# A nanobody against a putative PIN family toxin, one step at a time

The target is a putative toxin-antitoxin system toxin component, PIN family, from unclassified Candidatus Omnitrophota.

Target sequence (possibly one domain of the protein): MVRVFLDANVYFAGCYSAKGASALLLKLAVRKRLQVVASRLVLREAERNLHAKADRKALRVFHRFLETATPRILRTPSAKTLAAYETIIHPKDVPVLAAAVEAKVDYLVTLDRRHFFAPLVEARIKSPRILAPGDFLQEWLSR

Starting nanobody: EVQLVESGGGVVQPGGSLRLSCVASRISSGLLLAAWYRQTPGNQRDWLATILILGSTDYADSVKGRFTVSRDNAKNTVYLQMNSLRPEDTALYYCRDLFSGYWGQGTLVTVSS

Predicted starting complex, target first:
């Protein structure tokens, strides 16, 4: 089973619109075609953004996703682990990157092209594979 | 190893009220992501209400306006306030911690004359 860590912006995009790569990724997780791995921090951020910037329909999609896909919830990374990534990626993204690496997921999926696809991150992080949702689906479907 | 204990069920007349409690027995981060369900004999569990990490709530159409979910983080407790109870609300009521996936044992609500 492919294990995937989703950034908060993927949850937002997938719950906000029923169309697109993020929404399809969530549907695959609901159908148990892949295993989602999540941190409490990512899920909290997704709820905050949906509440602030979307509507009750999108929040209902999010709550249904949690009930049906049953993501594996990670423990918070240690301070030592977090510190290891502070020189690699923007501080706001350190918890996401650290959690995904520590969980040894196959993929980290994010819409944050500015920070997660920077040359330093690509040079230093060999696993997980870091992809945008569309690129992830292309790879997953080609398997 | 989270354990959930529901309580507050009982016998109540139509039009009456009950408040159910769901208490987590293990020390946690103080954040319980919970949903309430009910089950009648021979049927699957029906979703009723959910309270999310930041307190956003959602309800099944069958209970909207009559039931209210709330949370007390200091007590690791989630509540279901049930008002205007009807005979068809008679069921075994469960809470589920969505972080762990664990279910409580259930508490019985009987609405009868």
């Amino acid at each position: 089973m492919v294990r995937v860590f989703l950034d908060a912006n993927v949850y937002f995009a997938g719950c906000y619109s029923a169309k697109g790569a993020s929404a399809l990724l969530l549907k695959l997780a609901v159908r148990k075609r892949l295993q989602v791995v999540a941190s409490r921090l990512v899920l909290r951020e997704a709820e905050r953004n949906l509440h602030a910037k979307a509507d009750r329909k999108a929040l209902r999609v999010f709550h249904r996703f949690l009930e049906t896909a049953t993501p594996r919830i990670l423990r918070t990374p240690s301070a030592k682990t977090l510190a290891a990534y502070e020189t690699i990626i923007h501080p706001k993204d350190v918890p996401v990157l650290a959690a995904a690496v520590e969980a040894k997921v196959d993929y980290l999926v994010t819409l944050d092209r500015r920070h997660f696809f920077a040359p330093l991150v690509e040079a230093r992080i060999k696993s997980p594979r870091i992809l945008a949702p569309g690129d992830f689906l292309q790879e997953w479907l080609s398997r | 190893e989270v354990q959930l204990v529901e309580s507050g069920g009982g016998v109540v007349q139509p039009g009456g009220s009950l408040r159910l409690s769901c208490v987590a027995s293990r020390i946690s981060s103080g954040l319980l992501l919970a949903a309430w369900y009910r089950q009648t004999p021979g049927n699957q569990r029906d979703w009723l209400a959910t309270i999310l990490i930041l307190g956003s709530t959602d309800y099944a159409d069958s209970v909207k306006g009559r039931f209210t979910v709330s949370r007390d983080n200091a007590k690791n407790t989630v509540y279901l306030q049930m008002n205007s109870l009807r005979p068809e609300d008679t069921a075994l009521y469960y809470c589920r911690d969505l972080f762990s996936g664990y279910w409580g044992q259930g508490t019985l609500v009987t609405v009868s004359s």

All structures here are computed, and the binding outcomes are judged from those modelled interfaces rather than measured.

## CDR2 and the target's helices

The first step makes two changes, L54G in CDR2 and F99R in CDR3 (numbering runs sequentially along each chain). Together they are a large predicted setback. In the starting design, our reference for now, Leu54 lies against the target's Arg44, Glu47 and Arg48 and makes a backbone hydrogen bond to Glu47, while Phe99 rests on the target's Arg40 and Ile73. The variant cannot be placed reliably on the target. Glycine removes the packing side chain and arginine may be repelled by Arg40, but the two effects can't be separated.

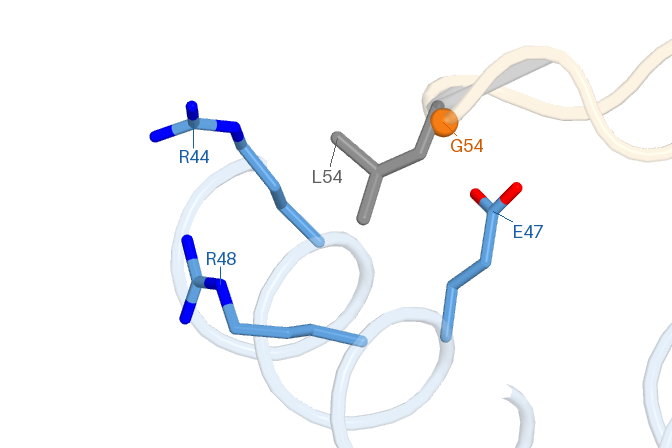
L54G laid onto the earlier pose beside target Arg44, Glu47 and Arg48, with the old side chain gray, the new one orange and the target's residues blue. The close-ups each come from a single predicted structure, whose polar contacts are dashed; the description keeps to bonds found in a majority of the models.

With L54Y alone, engagement with the target likely fades sharply. Leucine's fit against Arg44, Glu47 and Arg48 gives way to an uncertain pose. The carbon stems of these charged residues can support a hydrophobic side chain, but perhaps not a long, rigid ring.

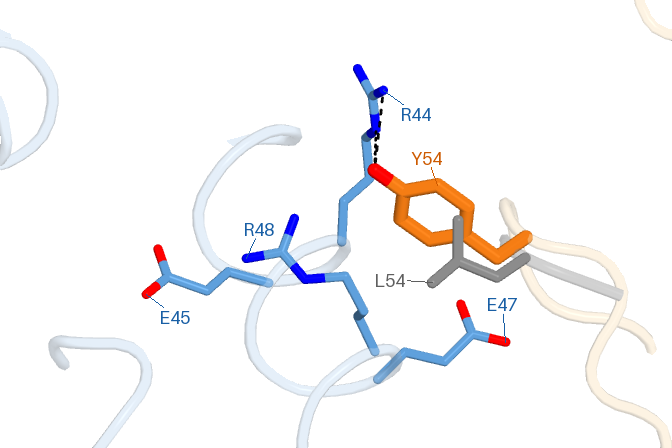
L54Y with target Arg44, Glu45, Glu47 and Arg48.

Next comes L52I, and the predicted result is a large loss relative to the reference. The binder's Leu52 nestles against the target's Glu47, Phe62 and His63, whereas the isoleucine variant has no dependable pose. The two residues are equally large and similarly greasy, so I suspect shape: isoleucine branches right next to the backbone.

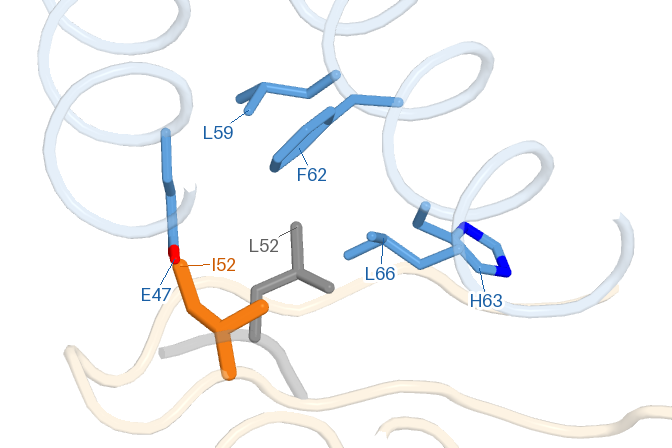
L52I laid onto the earlier pose, with target Glu47, Leu59, Phe62, His63 and Leu66.

Introduced into this binder, D58Y is a major setback for predicted binding. Asp58 sits against the target's Arg60 and His63 and forms a salt bridge with Arg60. Tyrosine gives up that charge and adds bulk, and the model no longer settles on a binding position.

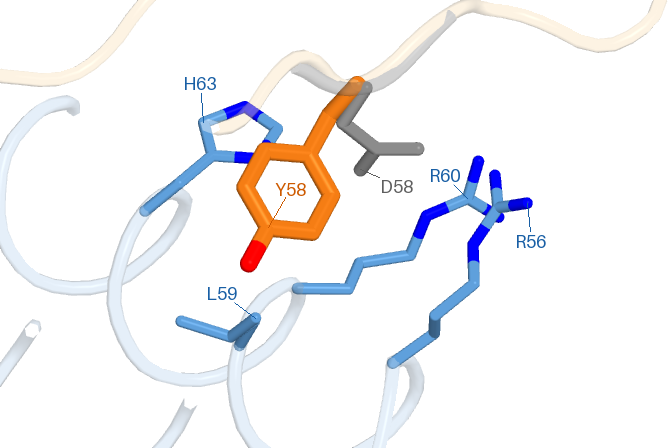
D58Y laid onto the earlier pose, with target Arg56, Leu59, Arg60 and His63.

The L52R variant's hold on the target is expected to weaken greatly. Its pose is too uncertain to read contacts from, but a long, charged side chain is plausibly a poor substitute for leucine against Phe62 and His63, even with Glu47 nearby.

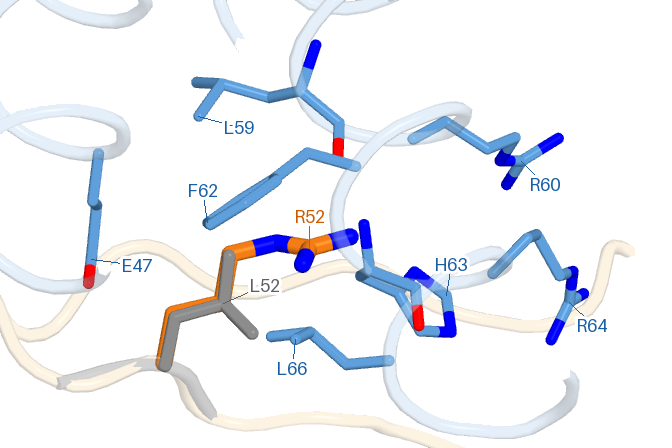
L52R laid onto the earlier pose, with target Glu47, Leu59, Arg60, Phe62, His63, Arg64 and Leu66.

For L54K with Y59W, modelled binding falls far below the reference, again without a trustworthy pose. Lysine would put a positive charge where leucine meets Arg44 and Arg48. The binder's Tyr59 hydrogen bonds to the target's Arg60 through the backbone, which tryptophan could in principle do too. That makes lysine a reasonable suspect, though this step doesn't isolate it.

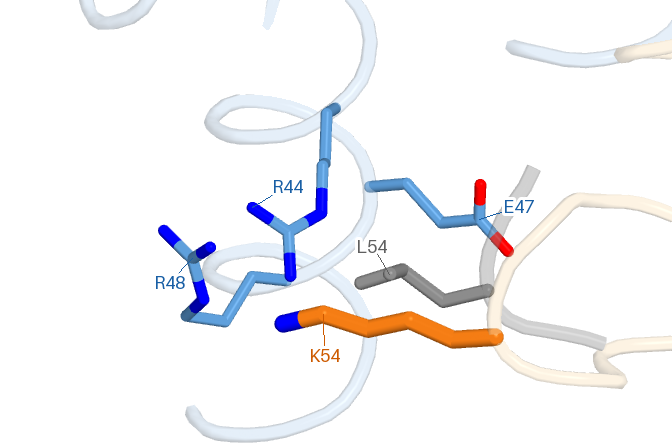
L54K laid onto the earlier pose, with target Arg44, Glu47 and Arg48.

D58N is a predicted setback, plain but smaller than that of D58Y. Asparagine keeps roughly the shape of aspartate but cannot form its salt bridge to Arg60, and the pose becomes unreliable. Taken together, the two variants suggest that the negative charge matters and that extra bulk adds to the cost.

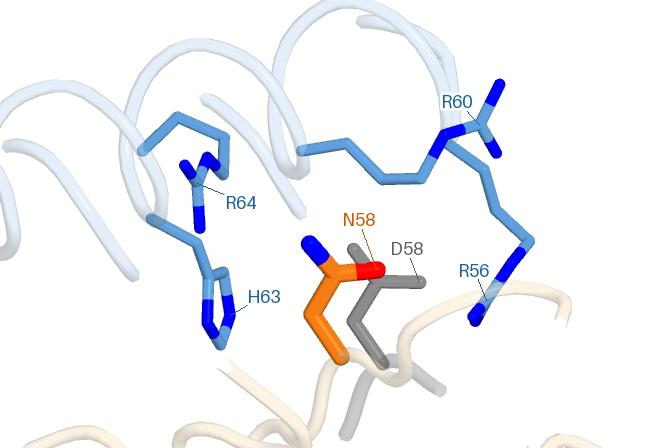
D58N with target Arg56, Arg60, His63 and Arg64.

With G55H, engagement likely drops steeply. The binder's Gly55 only grazes the target's Glu47, so its contacts don't explain why the variant has no convincing pose. The CDR2 turn may need a backbone conformation that glycine adopts more easily.

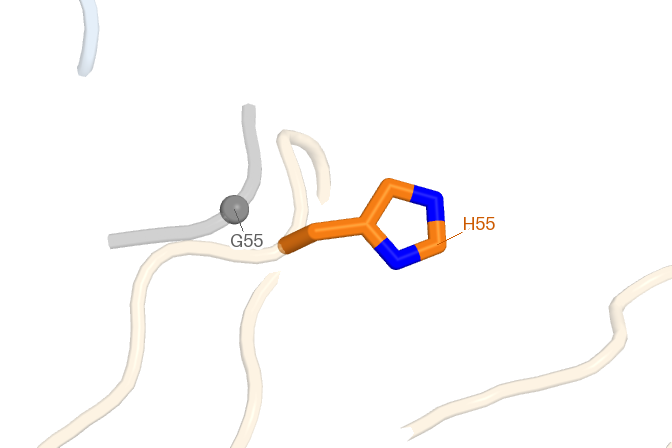
G55H, with no target residue close enough to be drawn.

Trying L52T gives a large computed loss against the reference, with no clear placement on the target. Threonine is smaller and more polar than leucine, so it probably covers Phe62 and His63 less well. With isoleucine and arginine also faring badly, this spot seems to need leucine's particular shape as well as its hydrophobicity. None of the changes so far is kept.

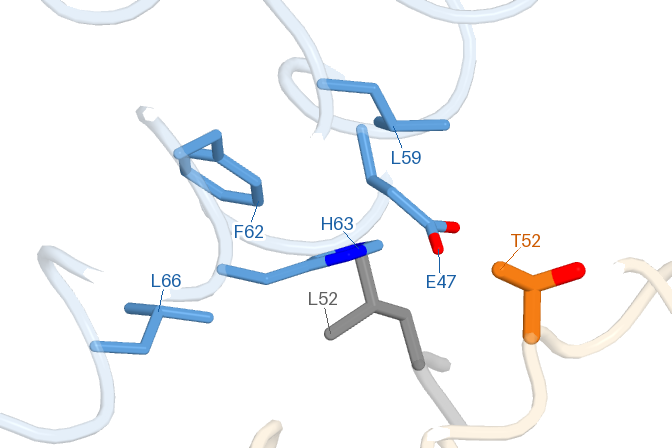
L52T with target Glu47, Leu59, Phe62, His63 and Leu66.

## CDR1, CDR3 and the surface around Arg40

Introduced together into CDR1, S28P and S29D are an improvement for predicted binding. Ser29 hardly reaches the target's Arg40, whereas Asp29 lies against it and forms a salt bridge. Position 28 has no consistent target contact as either serine or proline. Elsewhere, the binder's Leu32 now meets Arg40, Leu52 reaches Leu66 and Ser56 hydrogen bonds to His63, while Leu98 leaves Glu67.

The salt bridge is an attractive explanation, but proline may also help by stiffening the loop, and neither change is tested alone. Both carry forward into the new reference.

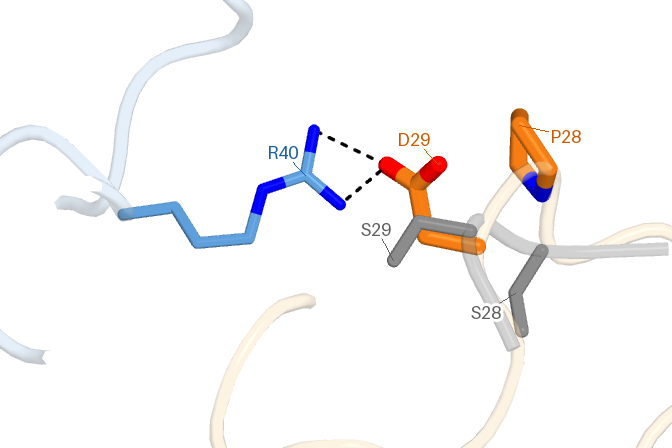
S28P and S29D with target Arg40.

The L32D variant's engagement likely remains steady. In this CDR1 position, leucine's packing against Arg40 is exchanged for a salt bridge to the same residue. The trade may simply be even, particularly as Asp29 already pairs with that arginine. The reference keeps Leu32.

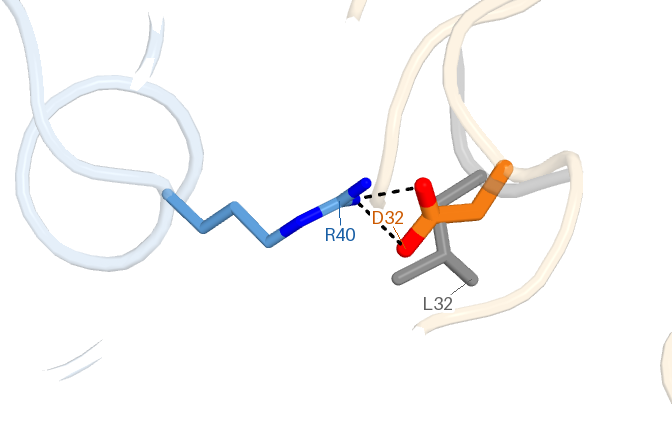
L32D with target Arg40.

For G101Q in CDR3, the predicted result is a gain over the reference. Neither residue touches the target consistently at this step, and the binder actually loses the contacts of Leu32 with Arg40 and Trp47 with Arg64. The contacts don't account for the gain, although replacing glycine might make the loop less floppy. Gln101 joins the reference.

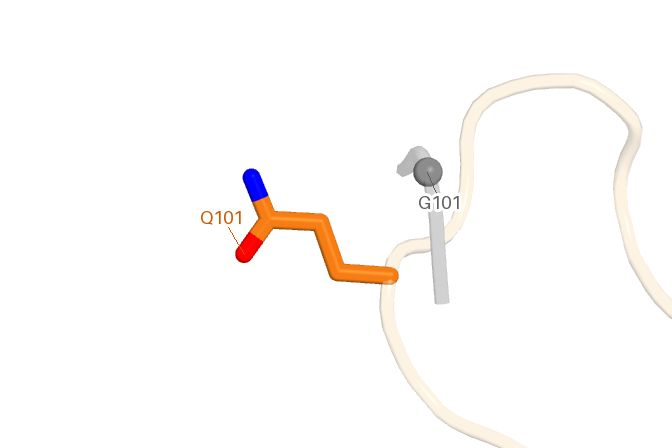
G101Q, with no target residue near enough to be shown.

Combining L33D in CDR1 with I53N in CDR2 is a large setback for modelled binding. In the reference, Leu33 leans on Arg40, while Ile53 rests on Arg40 and Arg44 and makes a backbone hydrogen bond to Glu47. No reliable pose emerges for the variant. Both changes put short polar groups in place of hydrophobic ones, which could disturb the packing or the loops themselves, but neither can be singled out. The pair is dropped.

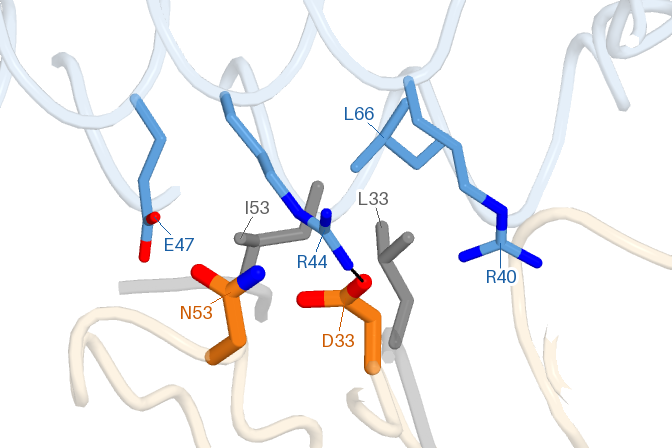
L33D and I53N with target Arg40, Arg44, Glu47 and Leu66.

With F99A, engagement likely intensifies by a wide margin. In the current reference, Phe99 touches the target's Leu43, Pro71 and Ile73. Alanine keeps only the Ile73 contact, and the framework's Trp47 returns to Arg64. My inference is that the ring is too bulky here, and that trimming it lets the rest of the binder seat better. Ala99 is carried forward.

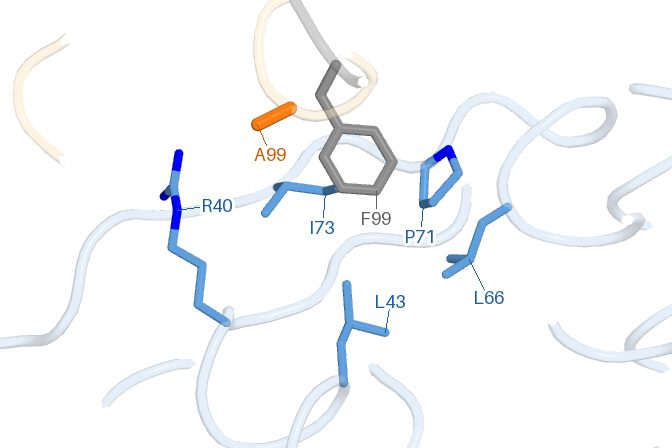
F99A with target Arg40, Leu43, Leu66, Pro71 and Ile73.

For I53Q, predicted binding is about level with the reference. Ile53 lies against Arg40, Leu43 and Arg44. Glutamine loses Leu43 but stays on both arginines, keeps the backbone hydrogen bond to Glu47 and adds a hydrogen bond to the backbone of Arg40. The binder's Asp29 also gains a hydrogen bond to the target's Thr76.

The new polar contacts may offset the lost packing. Since a polar residue is tolerated here, the result for L33D with I53N can't be put down simply to polarity at position 53. The reference keeps isoleucine.

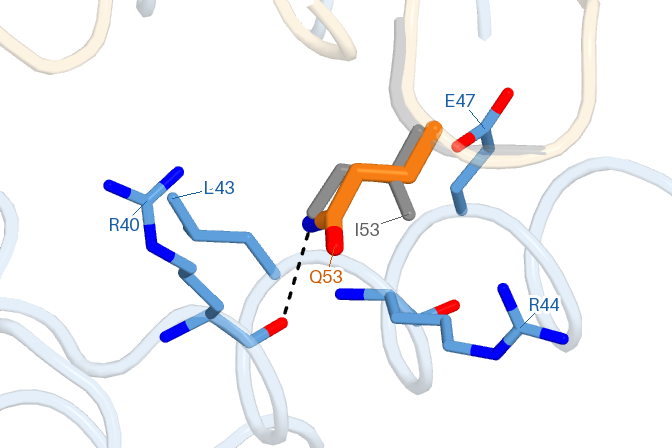
I53Q with target Arg40, Leu43, Arg44 and Glu47.

## The whole interface

The best design carries S28P, S29D, F99A and G101Q. It is predicted to bind far better than the start, and its interface is modelled with confidence.

Final sequence: EVQLVESGGGVVQPGGSLRLSCVASRIPDGLLLAAWYRQTPGNQRDWLATILILGSTDYADSVKGRFTVSRDNAKNTVYLQMNSLRPEDTALYYCRDLASQYWGQGTLVTVSS

In this model, Pro28 rests on the target's Arg75, Asp29 forms salt bridges with Arg40 and Arg75, and Gln101 touches Thr70. The contacts of Pro28 and Gln101 are not seen when those residues first go in, so they are uncertain explanations for the earlier gains.

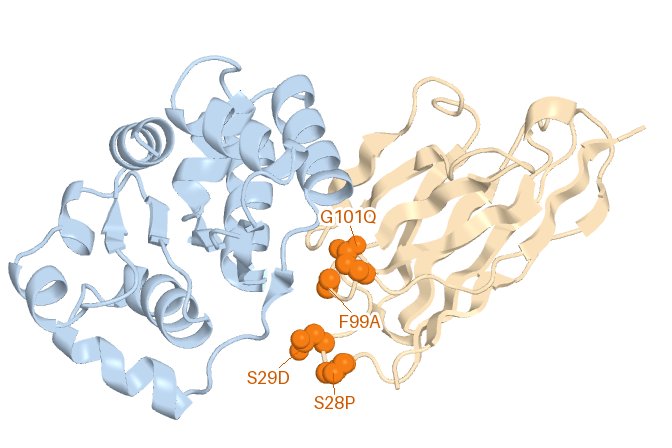
The final complex, with the target pale blue, the binder pale orange and the side chains that differ from the start as orange spheres.

## What this target wants from a binder

The predictions favor keeping the starting CDR2 as the core of the interface. That means leucine at 52 against the target's Phe62, His63 and Leu66, leucine at 54 along Arg44 and Arg48, glycine at 55, and aspartate at 58 opposite Arg60. Position 53 accepts isoleucine or glutamine. The backbone from 53 to 56 hydrogen bonds to the target's Glu47, while the binder's Tyr37, Trp47 and Arg96 gather around Glu67, though those three are never varied.

Around this core, the predictions favor Pro28 and Asp29 as a pair facing Arg40 and Arg75, a small side chain at 99 beside Ile73, and glutamine over glycine at 101. They disfavor reshaping Leu52, putting a ring at 54 or 55, and neutralizing Asp58. Extra contacts are no guarantee of better predicted binding: another salt bridge to Arg40 from position 32 brings no gain, and position 99 does much better when it touches less.